Fitting a minibinder to an anti-sigma factor antagonist

How does a binder grip a helical surface where glycines and alanines lie beside a bulky tryptophan and charged arginines? It has to cover uneven nonpolar ground while leaving the nearby polar groups with water or a suitable partner. That is the problem this site on an anti-sigma factor antagonist from Streptacidiphilus poses for an 88-residue minibinder. All structures and binding outcomes here are computed predictions, not measurements.

Target sequence: MTIQWHLTTRQEADVLQITGYLGDDAVHRFSGAVGWALARGQGPLLLDLSRLKGWSAGGRDAVADAAAQLAEQGRRLELVAGPGDPDLPPPADLTVHADLASALTAHAGPTVDGSVWHSSHWRD

Starting binder sequence: SEKKELEELAKGYNSPEFKNAGIIVMNALEKYLAKNGGKVKPTKEQVIKIVKEQKELSPKQKRFVELMLKTKDVKFPLPFYAIWEMIQ

In silico complex, binder last:
């Protein structure tokens, strides 16, 4: 099982929504999606996990690794919701918002012209 | 080894130059996929040719992409994961 992703760039923050299951075999796709966000966006990255069914320890570690790499580029990674697995909570050092509206309010600014990319762009 | 060479090249990928290199390659690969209806994945040879044609890429950047196509057991900087995903 894998993930689907959808990136919307915005003036104040970018939103990367993922759905499905972030297991070990989905890590490459997740890292690719974050790489897209790094290449196409400029601000803080909001990783929306509200529709993610779950993750493995390797998937959660990939999120932590992505946050570290984004920080090296001067960009913040913040989470929206989570899979709700008490045994695999979000990385402790990442900000977690209850929902996307709260996250966007925290980064207050008009949503002006943006771009959209999604995982099905290169699927056959 | 090529893996060690790739790891040494990857150390520089936090710079704006390598972020821009990732964007250049991603744009070129998007053009290739659009021309082919999004259904024909490029061969490794085609990707190398596309990369070599990008005048804005340095020899080191071109070498990195070539090695990346041969190696999967190396931690990549995030921009190059996007490239890998586009050719999977």
């Amino acid at each position: 099982m894998t993930i689907q992703w959808h990136l919307t760039t915005r003036q104040e923050a970018d939103v990367l929504q993922i759905t499905g299951y972030l297991g070990d075999d989905a890590v490459h796709r997740f890292s690719g999606a974050v790489g897209w966000a790094l290449a196409r966006g400029q601000g803080p990255l909001l990783l929306d996990l509200s529709r993610l069914k779950g993750w493995s320890a390797g998937g959660r570690d990939a999120v932590a690794d992505a946050a570290a790499q984004l920080a090296e580029q001067g960009r913040r990674l913040e989470l929206v919701a989570g899979p709700g697995d008490p045994d695999l909570p979000p990385p402790a050092d990442l900000t977690v918002h209850a929902d996307l509206a709260s996250a966007l309010t925290a980064h207050a600014g008009p949503t002006v012209d943006g771009s959209v990319w999604h995982s099905s762009h290169w699927r056959d | 080894s090529e893996k060690k060479e790739l790891e040494e090249l990857a150390k520089g990928y936090n710079s704006p130059e390598f972020k821009n290199a990732g964007i250049i390659v991603m744009n070129a690969l998007e053009k290739y996929l659009a021309k082919n209806g999004g259904k024909v994945k490029p061969t490794k040879e085609q990707v190398i040719k596309i990369v070599k044609e990008q005048k804005e890429l340095s020899p080191k950047q071109k070498r990195f992409v070539e090695l990346m196509l041969k190696t999967k057991d190396v931690k990549f900087p995030l921009p190059f994961y996007a490239i890998w995903e586009m050719i999977q």

The binder meets the target mainly through helices 2 and 5. On helix 2, I23 and M26 rest against the target's A39, M26 and E30 against its W36, and N27 and E30 make polar contacts with its R40. On helix 5, L78, P79, Y81, A82, E85 and M86 follow the target from H28 to L38 and also reach its Q69 and W122. Each candidate is the best design so far with one substitution, and is compared with that design.

Candidate 1. Once A82L is made, the predicted interaction with the target is severely undermined. The binder's A82, on helix 5, sits against the target's G32, G35 and W36, where the glycines let a helix come very close. With leucine, no reliable bound arrangement emerges, plausibly because its branched side chain cannot fit that space. Alanine stays.

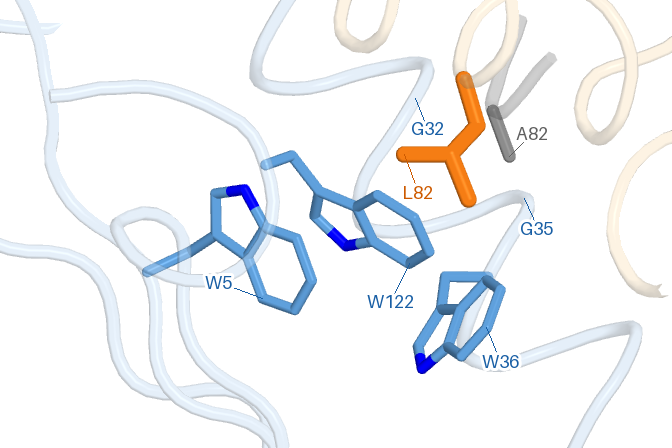
A82L beside target residues G32, G35, W36 and W122, with the old side chain in gray, the new one in orange and the target's residues in blue. These views use one predicted model apiece and draw its polar contacts as dashes; a bond that most other predictions lack is treated as absent in the text.

Candidate 2. With M26S present, the binder's hold on the target is expected to loosen. Methionine reaches from helix 2 to the target's W36 and A39, whereas the serine variant cannot be placed with confidence. A short, polar side chain probably leaves this nonpolar patch uncovered, and the substitution is dropped.

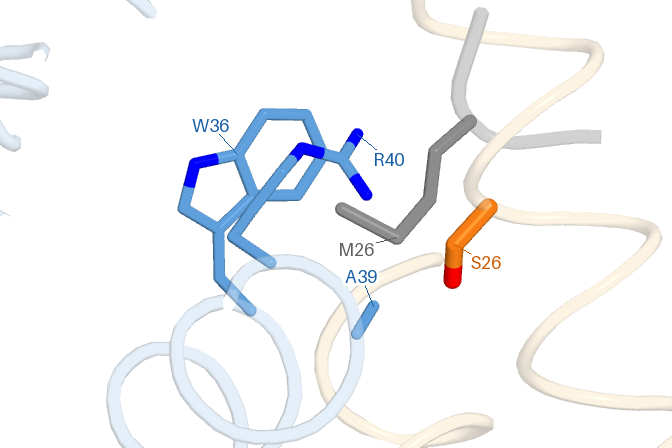
M26S with target residues W36, A39 and R40.

Candidate 3. L33N is expected to leave the strength of the complex about unchanged. Leucine at this helix 2 position has no lasting contact with the target. Asparagine touches the target's W122, and the binder's N14 picks up the target's Q69. Added contacts need not bring a net benefit, and the starting design remains the best so far.

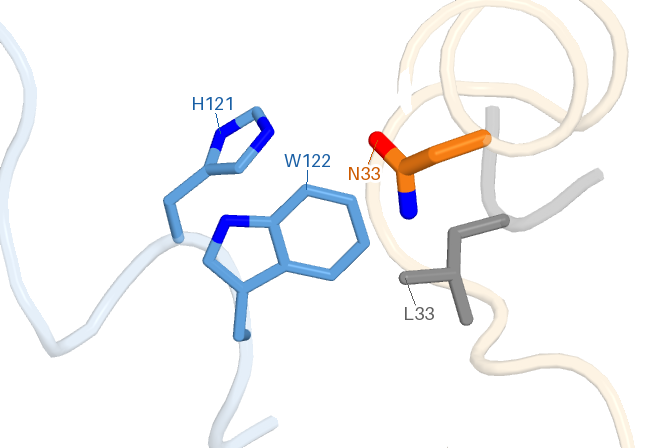
L33N with target residues H121 and W122.

Candidate 4. The predicted effect of M86I is reduced engagement of the target. On helix 5, methionine lies against the target's W36 and W122, and its flexible, sulfur-containing chain suits aromatic rings. The isoleucine variant has no dependable placement, perhaps because a shorter chain that branches near the backbone cannot reach the same way. Methionine is retained.

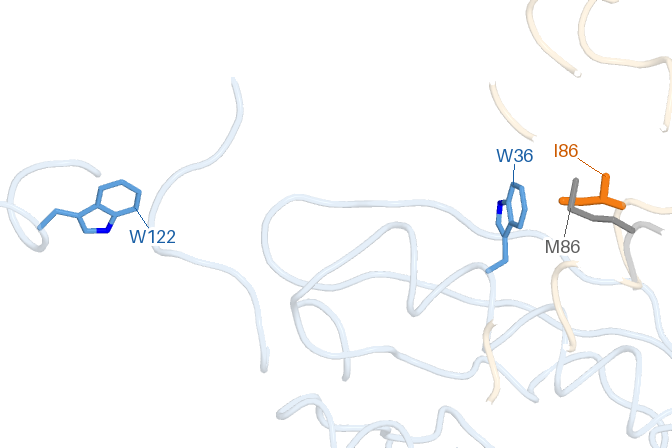
M86I with target residues W36 and W122.

Candidate 5. Carrying L78H, the binder is predicted to bind far less readily. Leucine on helix 5 nestles among the target's S31, V34, L38 and Q69, with a backbone hydrogen bond to that glutamine. Histidine leaves the bound arrangement uncertain. Its flat, polar ring is probably a poor match for this largely nonpolar hollow, so leucine stays.

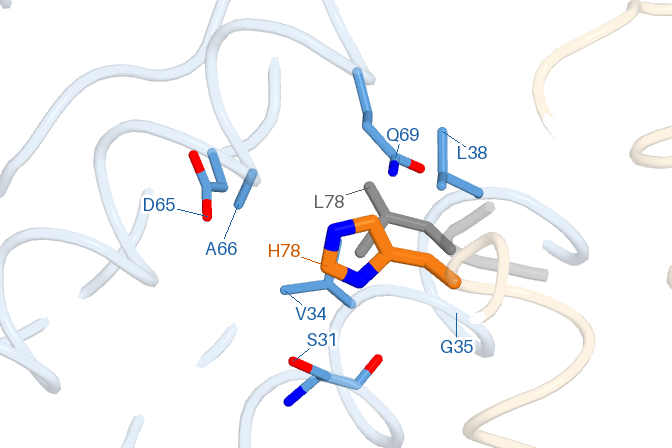
L78H with target residues S31, V34, L38, A66 and Q69.

Candidate 6. What Y81V does to predicted binding is reduce it. The tyrosine on helix 5 leans on the target's H28 and S31, and with valine the model settles on no convincing complex. Valine likely lacks the reach and broad face needed to meet those residues, and it is not kept.

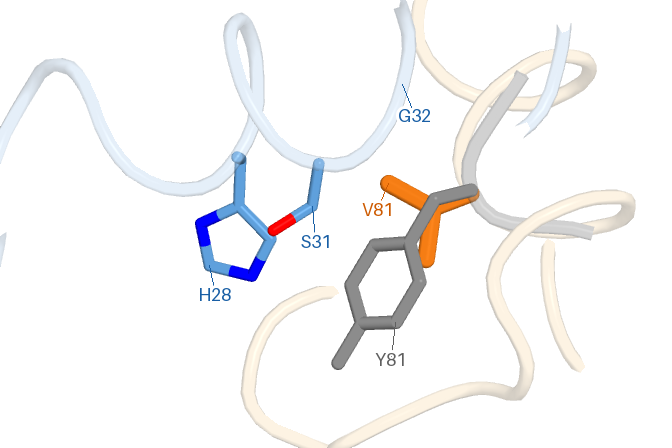
Y81V with target residues H28, S31 and G32.

Candidate 7. Once Y81Q is made, the modelled interaction is weakened. Glutamine reaches farther than valine, yet this variant also lacks a reliable placement. Taken together, the two results suggest that the aromatic ring matters against the target's H28 and S31, and that length alone cannot replace it. Tyrosine remains.

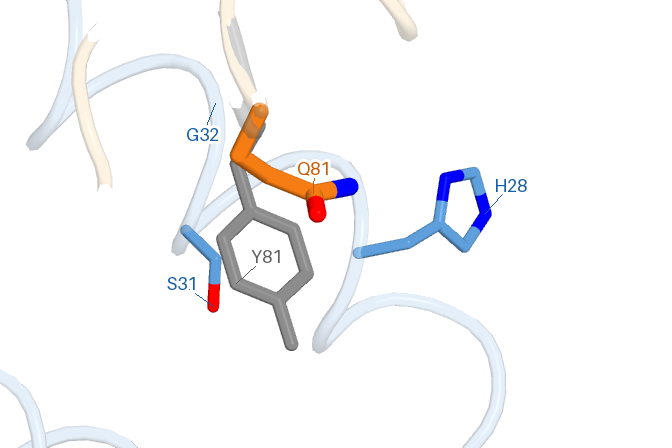
Y81Q with target residues H28, S31 and G32.

Candidate 8. With M26I present, the binder's hold is expected to tighten. Isoleucine keeps methionine's contacts with the target's W36 and A39, and the binder's I23, a turn away on helix 2, now meets the target's L38. Unlike serine, isoleucine preserves the nonpolar cover, and its stiffer shape may seat the helix better. M26I is carried forward in the best design so far.

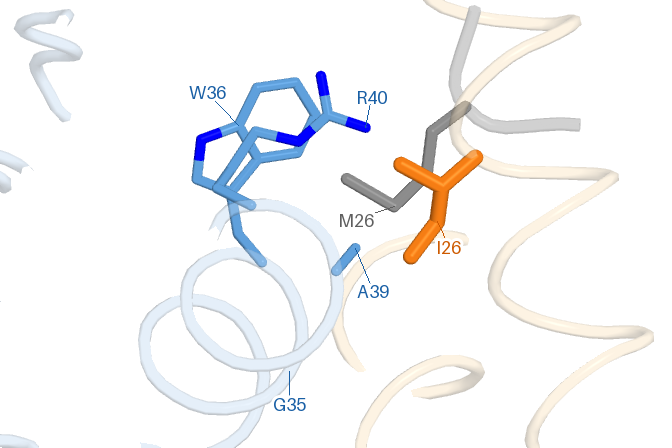
M26I with target residues G35, W36, A39 and R40.

Candidate 9. F76Y is expected to weaken the complex. Either ring at this binder loop position only grazes the target's Q69. Elsewhere, the binder's E85 gains a hydrogen bond to the target's W5, while its A82 loses contact with the target's G32. The added hydroxyl may disturb how the loop positions helix 5, so phenylalanine is retained.

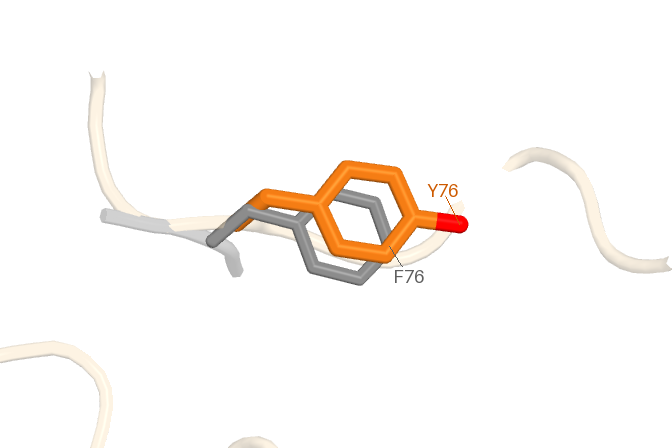
F76Y, with no target residue near enough to be drawn.

Candidate 10. The predicted effect of A82L, now alongside M26I, is sharply reduced engagement. Alanine still fits against the target's G32, G35 and W36, and leucine again yields no trustworthy complex. The change on helix 2 apparently does nothing to accommodate it, and alanine stays.

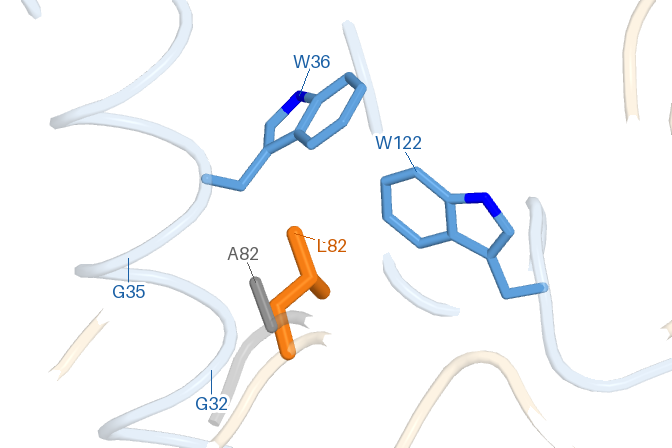
A82L with target residues G32, G35, W36 and W122.

Candidate 11. Carrying Q88G, the binder is predicted to bind less readily. Its terminal glutamine only brushes the target's R123, and glycine makes no persistent contact. So small a loss does not clearly explain the result. The substitution is set aside.

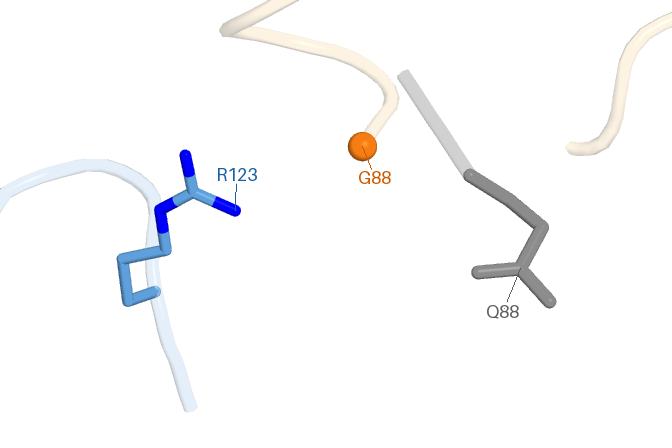
Q88G with target residue R123.

Candidate 12. What F76L does to computed binding is reduce it. Leucine, like phenylalanine, hardly reaches the target's Q69. The binder's K19 gains a salt bridge to the target's E72, but its I23 loses the target's A39. As with tyrosine, the contacts change away from the substitution, which suggests that F76 supports the binder's own shape. Phenylalanine stays.

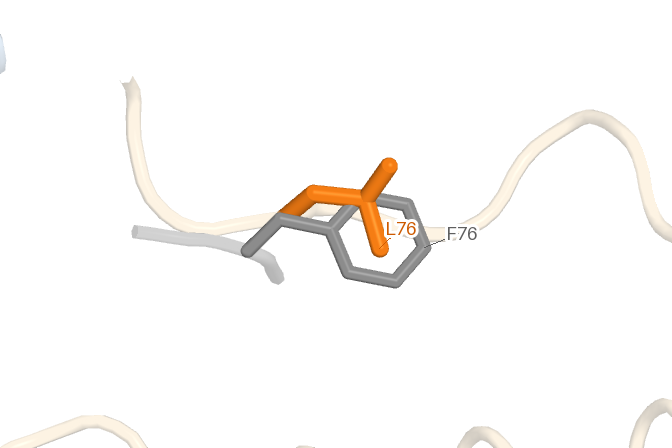
F76L, with no target residue within drawing distance.

Candidate 13. Once L78K is made, the predicted interaction is greatly undermined. In the best design so far, leucine contacts the target's S31, V34, A66 and Q69. The lysine variant cannot be placed reliably, probably because entering this hollow would strip water from a charge without offering it a good partner. Leucine is kept.

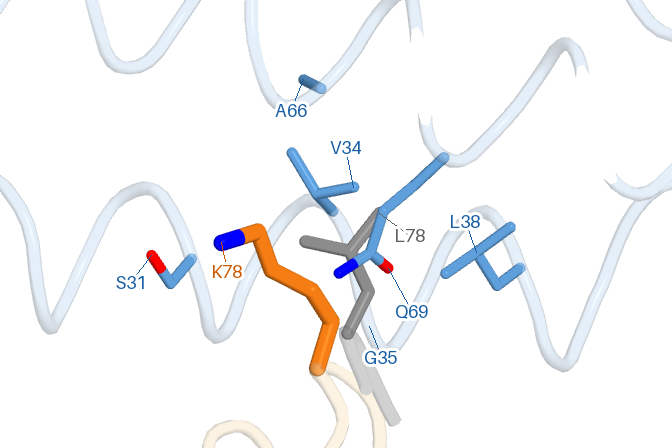
L78K with target residues S31, V34, L38, A66 and Q69.

Candidate 14. With A82H present, the binder's hold is expected to loosen. Histidine hydrogen bonds to the backbone of the target's G32, keeps touching W36 and trades G35 for W122. Elsewhere, the binder's E30 loses its salt bridge to the target's R40, and its I23 and E85 lose the target's L38 and W122, respectively. A flat ring can apparently be accommodated more easily than leucine, though at a cost across the interface. Alanine remains.

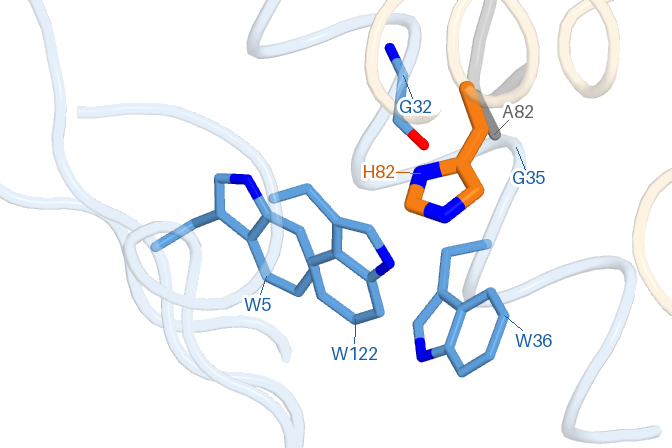
A82H with target residues G32, G35, W36 and W122.

Candidate 15. E30R is expected to weaken the complex. Glutamate on helix 2 lies against the target's W36 and forms a salt bridge with its R40. Arginine touches both but puts positive charge beside positive charge, a likely cause of the decline. The binder also loses the hydrogen bond from N27 to the target's R40 and the contact of I23 with the target's L38, although its K19 pairs with the target's E72. Glutamate stays.

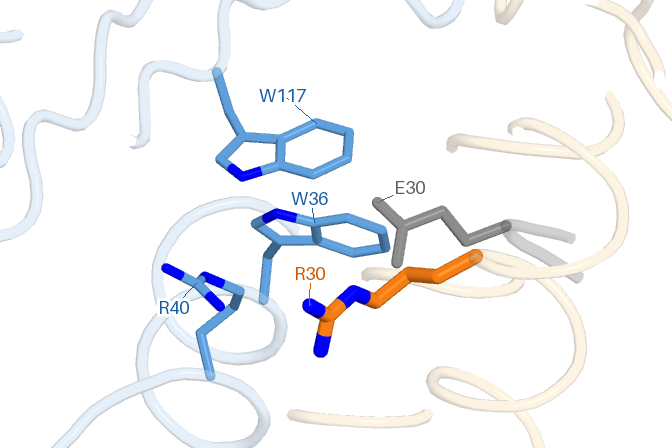
E30R with target residues W36, R40 and W117.

Candidate 16. The predicted effect of L78I is greatly reduced engagement. Isoleucine keeps the target's V34, A66 and Q69, along with the backbone hydrogen bond, and exchanges S31 for L38. The binder's I23 loses that same L38, while its K19 pairs with the target's E72. These modest shifts do not explain so large a drop, though the hollow may be sensitive to where a side chain branches. Leucine is retained.

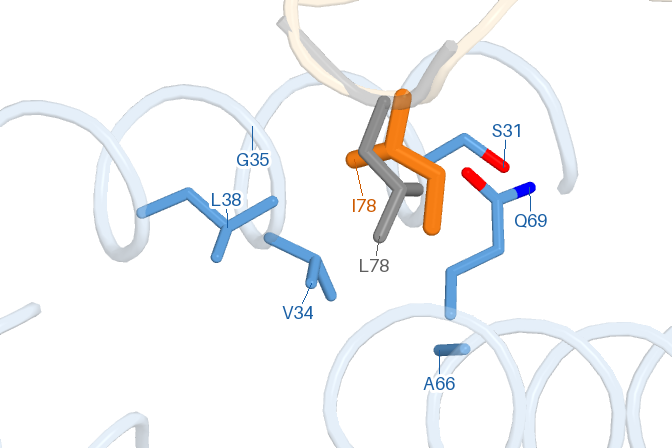
L78I with target residues S31, V34, L38, A66 and Q69.

Candidate 17. Carrying K19T, the binder is predicted to bind more readily. Both side chains rest against the target's Q73 from helix 2. The binder's Y13 gains a hydrogen bond to the target's D65, while its K41 and A82 lose the target's W122 and G35, respectively. Compact, uncharged threonine may let this end of the interface settle better, but the evidence is indirect. K19T joins M26I in the best design so far.

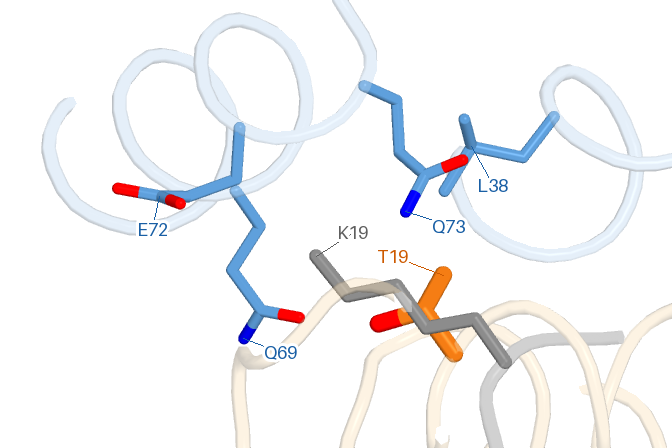
K19T with target residues L38, Q69, E72 and Q73.

Candidate 18. What P42L does to predicted binding is essentially nothing. Neither proline nor leucine in this binder loop stays in contact with the target. The binder's Y13 gains a contact with the target's Q69 without a clear benefit, and the substitution is not carried forward.

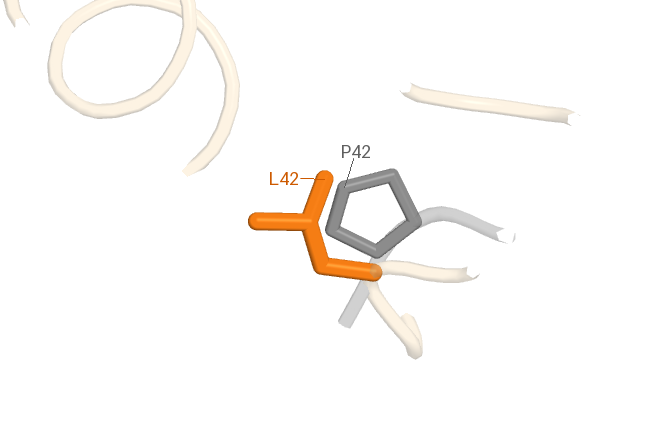
P42L, with no target residue close enough to appear.

Candidate 19. Once V40E is made, the modelled interaction is preserved at about its previous strength. Neither valine nor glutamate in this binder loop engages the target consistently, so the new charge can probably remain in water. The best design so far is unchanged.

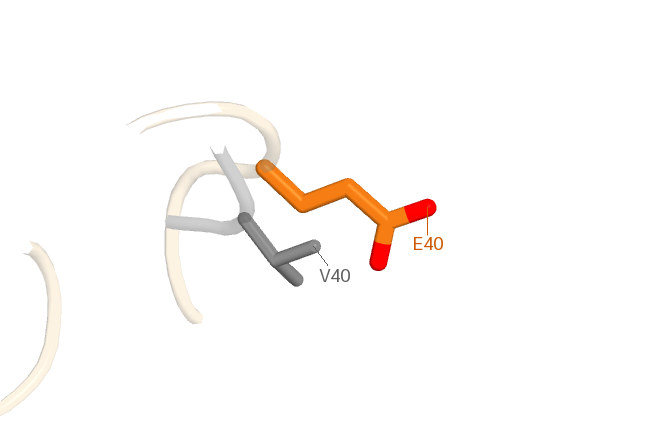
V40E, with no target residue near enough to be shown.

The best design overall carries K19T and M26I. It is predicted to bind far better than the starting design, and its interface is modelled with confidence.

Final binder sequence: SEKKELEELAKGYNSPEFTNAGIIVINALEKYLAKNGGKVKPTKEQVIKIVKEQKELSPKQKRFVELMLKTKDVKFPLPFYAIWEMIQ

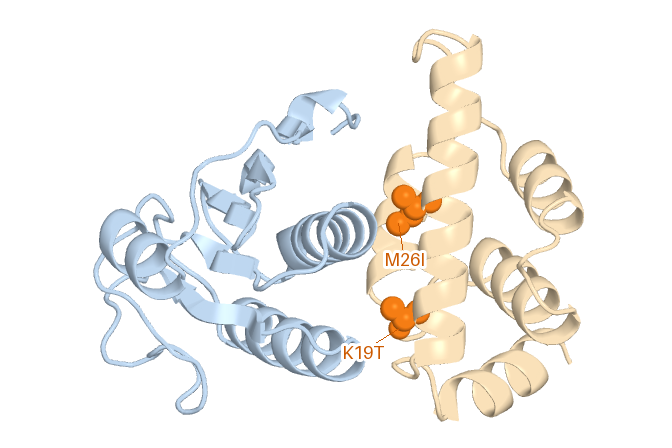
The whole final complex, with the target in pale blue, the binder in pale orange and the side chains changed by K19T and M26I as orange spheres.

The predictions favor a binder whose helix 5 closely matches the target's shape. Binder position 78 calls for leucine against the target's S31, V34, L38, A66 and Q69, where even isoleucine fares much worse. Position 82 does best with a small alanine over the target's G32 and W36. An aromatic tyrosine at 81 suits the target's H28 and S31, and a flexible methionine at 86 suits its W36.

On helix 2, the predictions favor a nonpolar side chain at 26, with isoleucine ahead of methionine, to cover the target's W36 and A39. They also favor threonine over lysine at 19, beside the target's Q73, and a negative glutamate at 30, which joins the binder's N27 in engaging the target's R40. Binder positions 33, 40 and 42 tolerate the substitutions tried, whereas F76 and Q88 are better retained despite their slight contact.

The changes to avoid are bulk at binder position 82, polarity or altered branching at 78, a small polar residue at 26, loss of the ring at 81 and positive charge at 30. New hydrogen bonds and salt bridges appear in several candidates predicted to bind more weakly, so each has to be weighed against the fit of the whole interface.